Client: My target is a cupin domain-containing protein from Aeromonas: MSFLHRSCPQGHFTSLHCHPQAQYCYMHDGGGVITGGAASELLVAGQLCFIPAGWEHEFRVLRHSRLSLVYTPSSTSAPFGLRQVTPLLAGLFARLSELEGGPSGRPI

My starting nanobody, numbered sequentially along the chain, is: QVQLVESGGGLVQPGGRLRLSCAASGFTGEISTVQWYRQSPGTERELVAAIRLSTGLTDYGDSVKGRFTISRDNAKTTVYLEMNSLKPEDTATYYCSAYYRYEQYWGRGTQVTVSS

Here is the predicted structure of the unmutated complex.
């Protein structure tokens, strides 16, 4: 399991790709669209999107955005899409972003 | 047959307003999001507004926030882009887009020109 914090400037576009890890994408501030498979999701501040392992996706921001990305080796057979965010989970993401320094080269 | 058709573009003076429509037809299931893009010659396509049709949740690019409003009709077959306080920088071809059954669909675009 690994995590990183990303700051995406306006105009940022991560083109269609996939990776062997499952991914949670949490939007701290900003907004963007994650598109993959049969669906697209509008991700705004406070929302969490799950991307299954091996799932092709792309990401385009509407404006400057700050995200936390969590990569898990594999765990569940859950579908692409938004996940409910409790105050506890939101606090956890805020805490994780405070602990990580600097940007990573990993795509969203 | 799945189709998106934009309308409502035109020539308007700076400070003016326009309302674009994106009519969706031929979709047998629900569309999750509809997006408005714009593109000027020689530039990359810019995502300016998005709406989730099921909830009405919206978001906007920084360049248009506070001036543009995306909305939907009750039947969720038409999405609108209300454009206020228009600037010459808003001059572009405007496209609506939706993702449906593993494909991204685009309209043909409608031209918006803001000039004095």
């Amino acid at each position: 399991m690994s995590f990183l914090h990303r700051s995406c400037p306006q105009g940022h576009f991560t083109s269609l790709h996939c990776h062997p890890q499952a991914q949670y994408c949490y939007m701290h501030d900003g907004g963007g669209v994650i598109t993959g498979g049969a669906a697209s999701e509008l991700l705004v501040a406070g929302q969490l999107c799950f991307i299954p392992a091996g799932w092709e996706h792309e990401f385009r921001v509407l404006r400057h955005s700050r995200l936390s990305l969590v990569y898990t080796p594999s765990s569940t057979s859950a579908p692409f899409g938004l996940r409910q965010v409790t105050p506890l989970l939101a606090g956890l993401f805020a805490r994780l972003s405070e602990l990580e320094g600097g940007p990573s080269g990993r795509p969203i | 047959q799945v189709q998106l058709v934009e309308s409502g573009g035109g020539l308007v003076q700076p400070g003016g307003r326009l309302r674009l429509s994106c009519a969706a037809s031929g979709f047998t299931g629900e569309i999750s999001t509809v997006q408005w893009y714009r593109q000027s010659p020689g530039t990359e396509r810019e995502l300016v507004a998005a709406i989730r049709l099921s909830t009405g949740l919206t978001d906007y690019g920084d360049s248009v926030k506070g001036r543009f409003t995306i909305s939907r009709d009750n039947a969720k077959t038409t999405v609108y882009l209300e454009m206020n306080s228009l600037k010459p920088e808003d001059t572009a071809t405007y496209y609506c887009s939706a993702y449906y059954r593993y494909e991204q669909y685009w309209g043909r675009g409608t031209q918006v020109t803001v000039s004095s």

Consultant: Every structure and binding outcome here is computed, and none is measured.

Client: Can you tell me whether R101M with Y102W improves predicted affinity?

Consultant: No, predicted affinity drops. In CDR3, position 101 only grazes target A38 either way. Y102 rests against target G37 and A38, whereas tryptophan keeps only G37. The larger ring may fit this loop poorly, though either edit could be responsible.

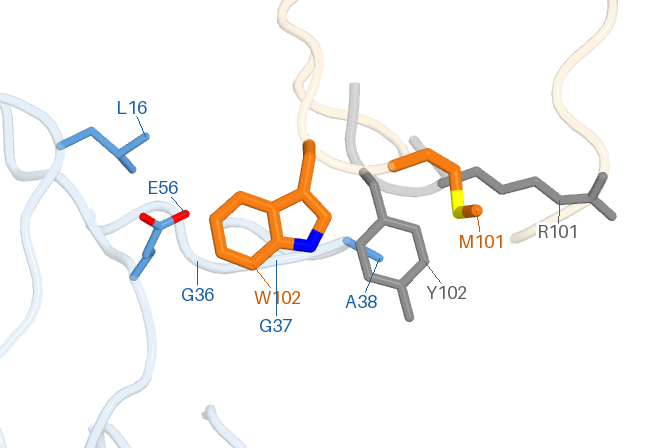
Y102W and R101M near target G37 and A38, with old side chains gray, new ones orange and target residues blue. Each close-up shows one of several predicted models, with close polar atoms joined by dashes; only those that persist from model to model count as bonds in the text.

Client: What happens to binding with D59L?

Consultant: It is expected to deteriorate. D59, in CDR2, lies against target L42, V44 and L62 and forms a salt bridge with R63. Leucine keeps the hydrophobic contacts and adds target G31 and G32, but cannot pair with arginine. I infer that the charge is worth more than the extra packing.

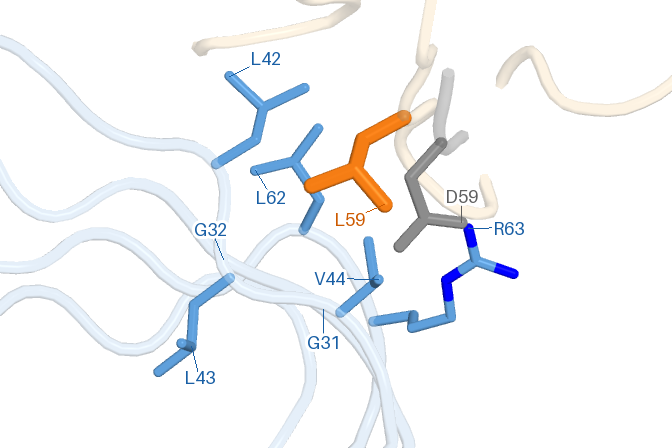
D59L among target G31, L42, V44, L62 and R63.

Client: Is A50P with D59G worth synthesizing if my goal is tighter predicted binding?

Consultant: No, it is predicted to bind far worse, and no reliable complex emerges. In the incumbent, A50 of CDR2 touches target L42. Proline could distort the strand there, while glycine removes the acid facing target R63.

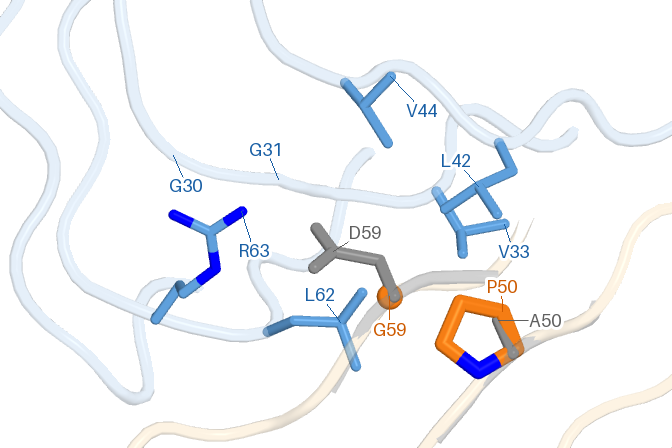
D59G and A50P overlaid on the incumbent's pose, near target L42, V44 and R63.

Client: In which direction does L57F with D59N push binding?

Consultant: Sharply downward, by prediction, with no trustworthy pose to inspect. L57, in CDR2, normally covers target L42 and V44. Phenylalanine might crowd them, and asparagine lacks the charge for the salt bridge.

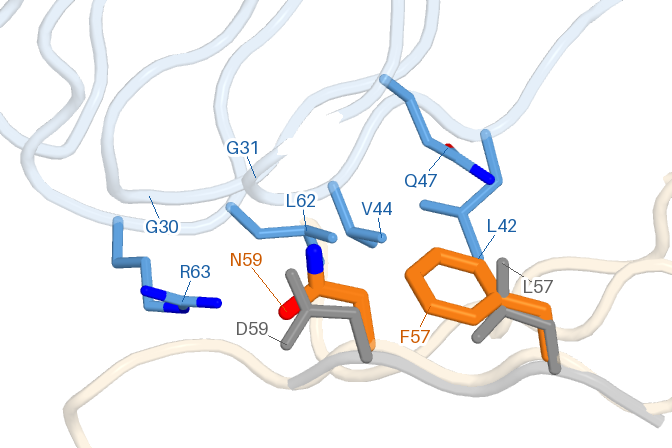
D59N and L57F overlaid on the incumbent's pose, near target L42, V44 and R63.

Client: Does T33V with D59E improve computed affinity?

Consultant: Yes, predicted affinity improves greatly, making this the incumbent. In CDR1, valine gives up threonine's hydrogen bond to target S40 but nestles against S40 and E41. The longer glutamate keeps the bridge to target R63 and also packs along it.

Elsewhere, binder E46 gains a hydrogen bond to target Q10, and binder D62 one to the H64 backbone. Binder A50 reaches target L62, while binder Y60 loses its backbone bond to R63. The interface seems to resettle, and I cannot divide the credit.

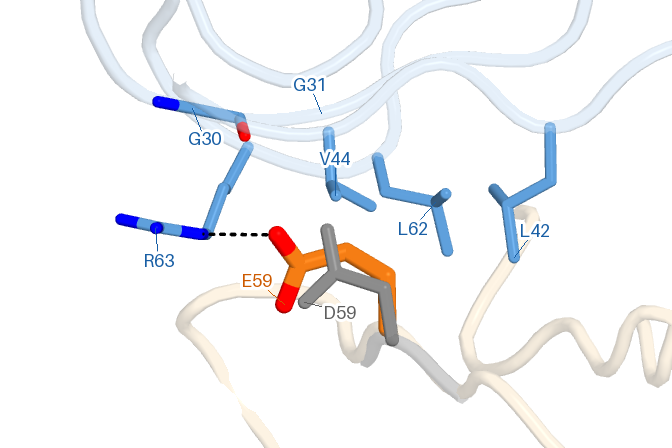
D59E beside target G31, V44, L62 and R63.

Client: What happens when the binder carries S32Q and V33L?

Consultant: Modelled binding deteriorates severely. S32, in CDR1, hydrogen-bonds to the target S40 backbone, while glutamine finds no lasting partner. Leucine trades target E41 for target V33, and binder R52's backbone bond shifts from target L42 to S40. Larger side chains may push this edge out of place.

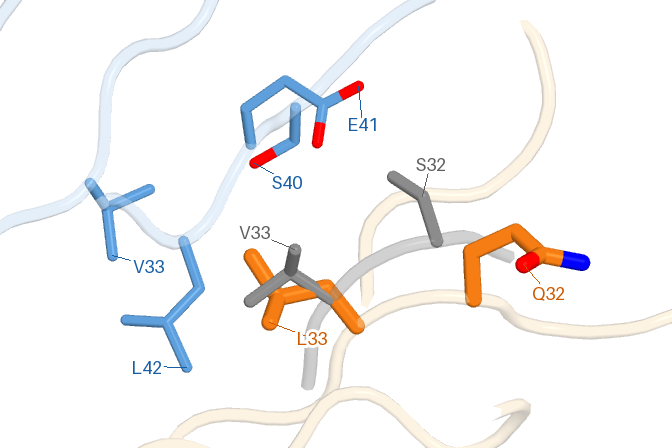
V33L and S32Q near target V33, S40, E41 and L42.

Client: Is E103R worth making?

Consultant: Yes, likely worth it: binding is predicted to improve, and it becomes the incumbent. Neither side chain at this CDR3 position holds a steady contact with the target, so the contacts don't explain the gain.

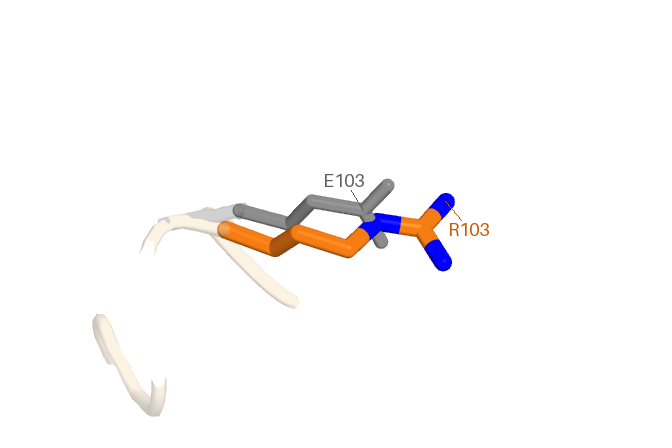
E103R, with no target residue close enough to draw.

Client: Which way does T58I push binding?

Consultant: Downward, in the prediction. Both side chains at this CDR2 position merely brush target L42 and V44. However, binder A50 loses target L62, and binder R52 loses its bond to the L42 backbone. The extra bulk may disturb its neighbors.

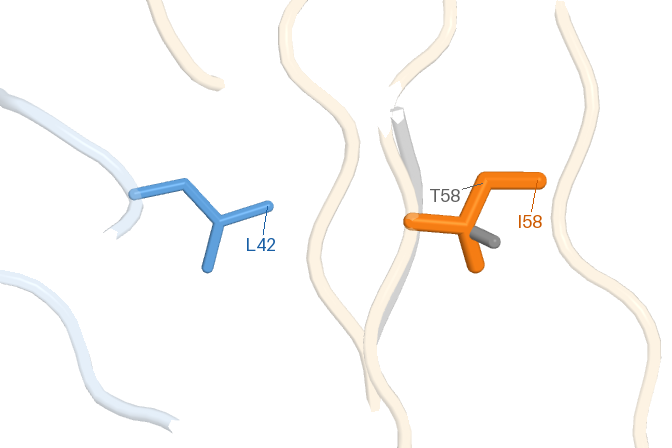
T58I near target L42.

Client: Would L57R with E59D improve modelled affinity?

Consultant: No, expected affinity drops. Arginine touches target V44 and Q47 but leaves L42. Aspartate keeps the salt bridge without packing along target R63. The binder's E46 and R52 also lose their bonds to target Q10 and L42. A charge beside the hydrophobic patch or the shorter acid could be at fault.

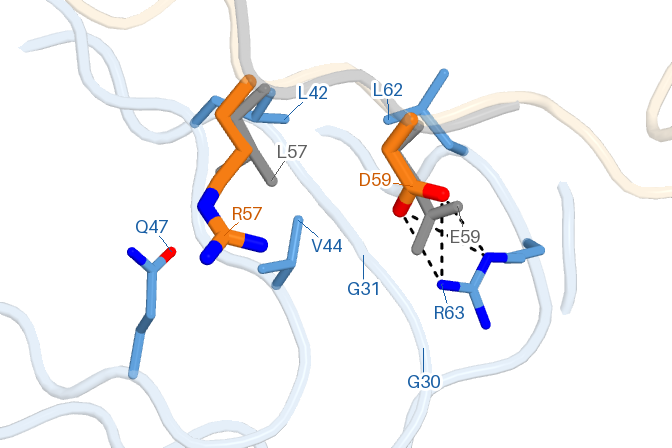
E59D and L57R near target L42, V44, Q47 and R63.

Client: What does I51V do to binding?

Consultant: It is predicted to stay level, so the incumbent stands. This CDR2 residue hardly meets target L42 in either form, so losing a methyl group plausibly matters little.

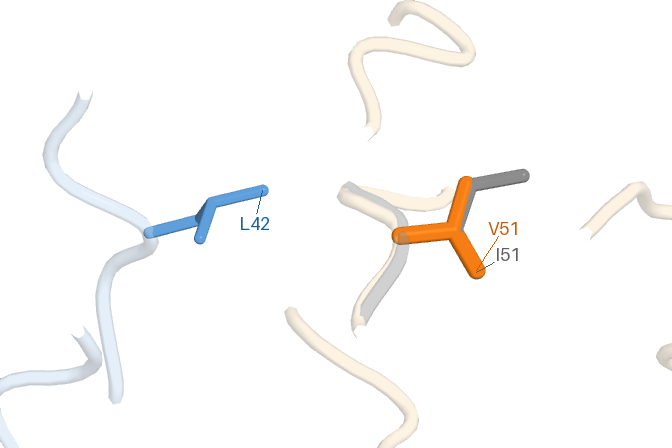
I51V near target L42.

Client: Is S32D with V33I worth synthesizing?

Consultant: No, it is predicted to bind worse. Isoleucine keeps target E41 and L42 and adds target V33 and S40. But aspartate loses serine's hydrogen bonds to S40, and binder Y99 stops packing against target G37. As with S32Q, I suspect the missing serine, though neither step isolates it.

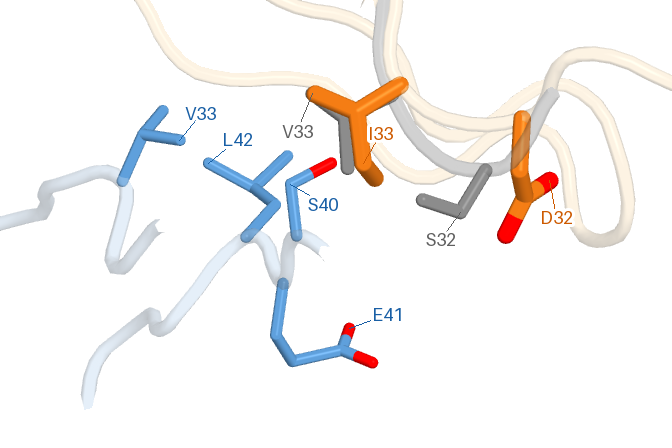
V33I and S32D near target V33, S40, E41 and L42.

Client: Where does R52Y with Y99R push binding?

Consultant: Steeply downward, by prediction, leaving no credible pose. R52, in CDR2, forms a salt bridge with target E41 and hydrogen bonds to Q47 and the L42 backbone. Y99, in CDR3, lies across target T35 and G37 through S40, bonding to the G37 backbone. The edits remove both a charge pair and a broad ring contact, and either loss might suffice.

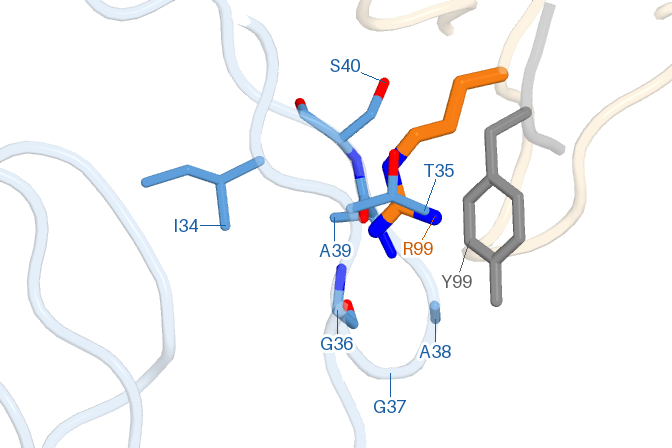
Y99R overlaid on the incumbent's pose, beside target T35, G37, A38, A39 and S40.

Client: Can you tell me whether L57V with T58A improves predicted affinity?

Consultant: Yes, modelled affinity improves, and this is now the incumbent. Valine keeps target V44 but releases L42, alanine still only skims both, and binder E59 loses V44. Those contacts don't account for the gain, though smaller side chains may let CDR2 settle more comfortably.

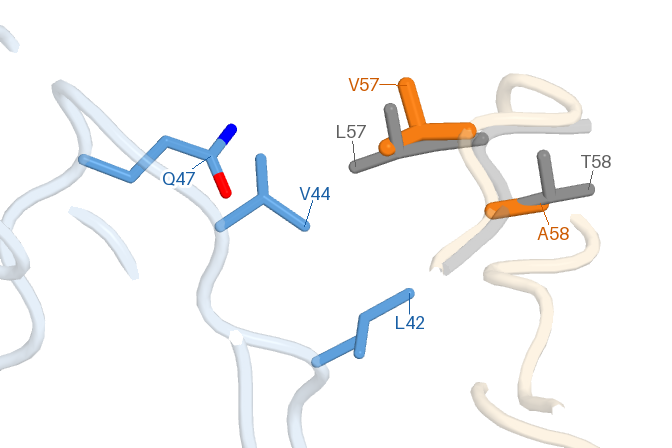
L57V and T58A near target L42, V44 and Q47.

Client: What happens with V33T and E59D?

Consultant: Computed binding deteriorates a great deal. Threonine replaces valine's packing with hydrogen bonds to the backbone of target S40 and L42. Aspartate retains the salt bridge but no longer lies along target R63, and binder D62 loses its bond to target H64. Reversing the earlier pair supports its value without separating the two edits.

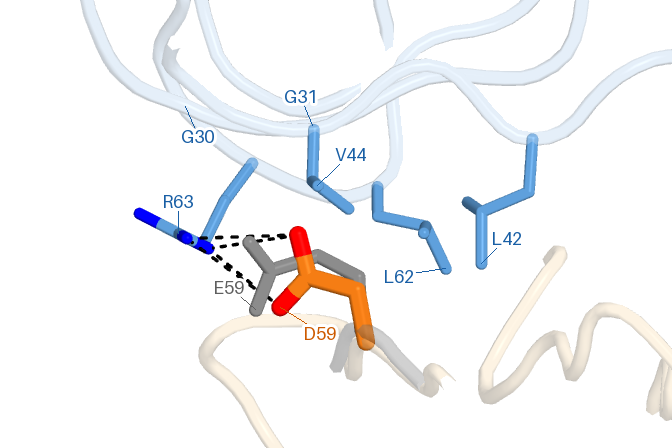
E59D near target V44, L62 and R63.

Client: Is V57I with E59Y worth making?

Consultant: No, it is expected to bind far worse, with no dependable pose. Isoleucine adds only a methyl group beside target V44, whereas tyrosine replaces R63's acidic partner with a bulky ring. I suspect the tyrosine more, since D59L is also unfavorable.

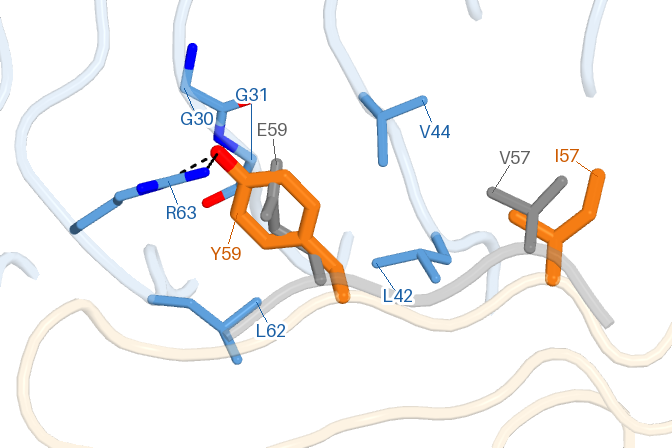
E59Y and V57I overlaid on the incumbent's pose, near target V44, L62 and R63.

Client: In which direction does E59K with Y99R push binding?

Consultant: Far downward, as computed, and again the placement is unreliable. Lysine would face target R63 with a like charge, and arginine removes the ring covering the G37 loop. Either could be the cause.

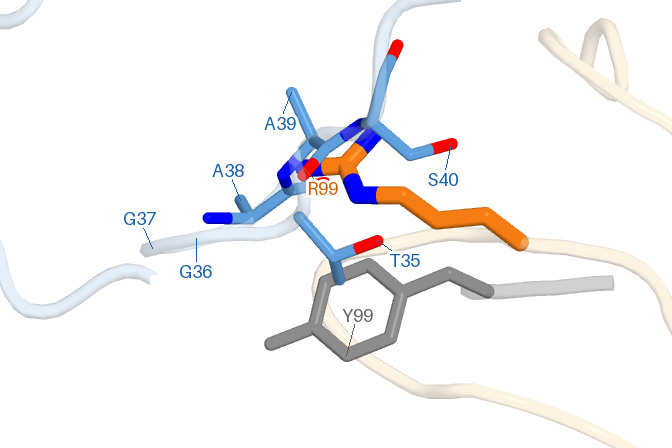
Y99R overlaid on the incumbent's pose, near target T35, G37, A38 and S40.

Client: Which design comes out best overall?

Consultant: The incumbent carrying T33V, L57V, T58A, D59E and E103R, which is predicted to bind far better than the start, with a confidently modelled interface: QVQLVESGGGLVQPGGRLRLSCAASGFTGEISVVQWYRQSPGTERELVAAIRLSTGVAEYGDSVKGRFTISRDNAKTTVYLEMNSLKPEDTATYYCSAYYRYRQYWGRGTQVTVSS

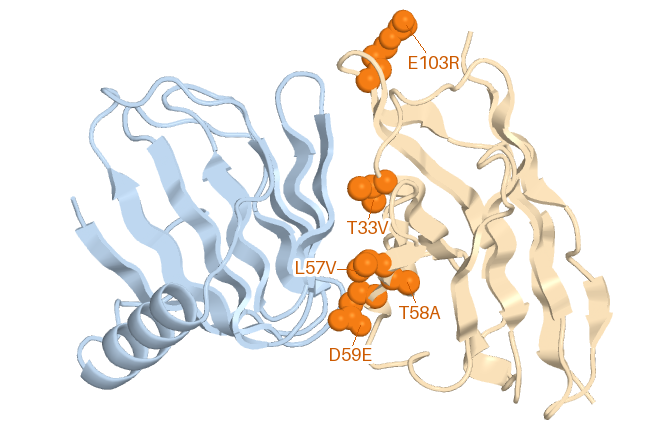
The final complex, with the target pale blue, the binder pale orange and side chains that differ from the start as orange spheres.

Client: What does this target want from a binder?

Consultant: The predictions favor an acid at binder position 59 facing target R63, best as glutamate paired with valine at 33 against target E41 and L42. They favor compact residues at 57 and 58 near target V44 and, for unexplained reasons, arginine at 103.

They also favor keeping S32's hydrogen bond to target S40, R52's salt bridge to E41, and the rings of Y99 and Y102 on the G37 loop, although these are only changed in pairs. Binder Y37, L47 and A50 complete the packing over target R60, L62 and L42.

They disfavor removing or reversing the charge at 59, adding bulk at 58 and, less certainly, enlarging 32, 33 or 57. Extra contacts alone do not guarantee better predicted binding.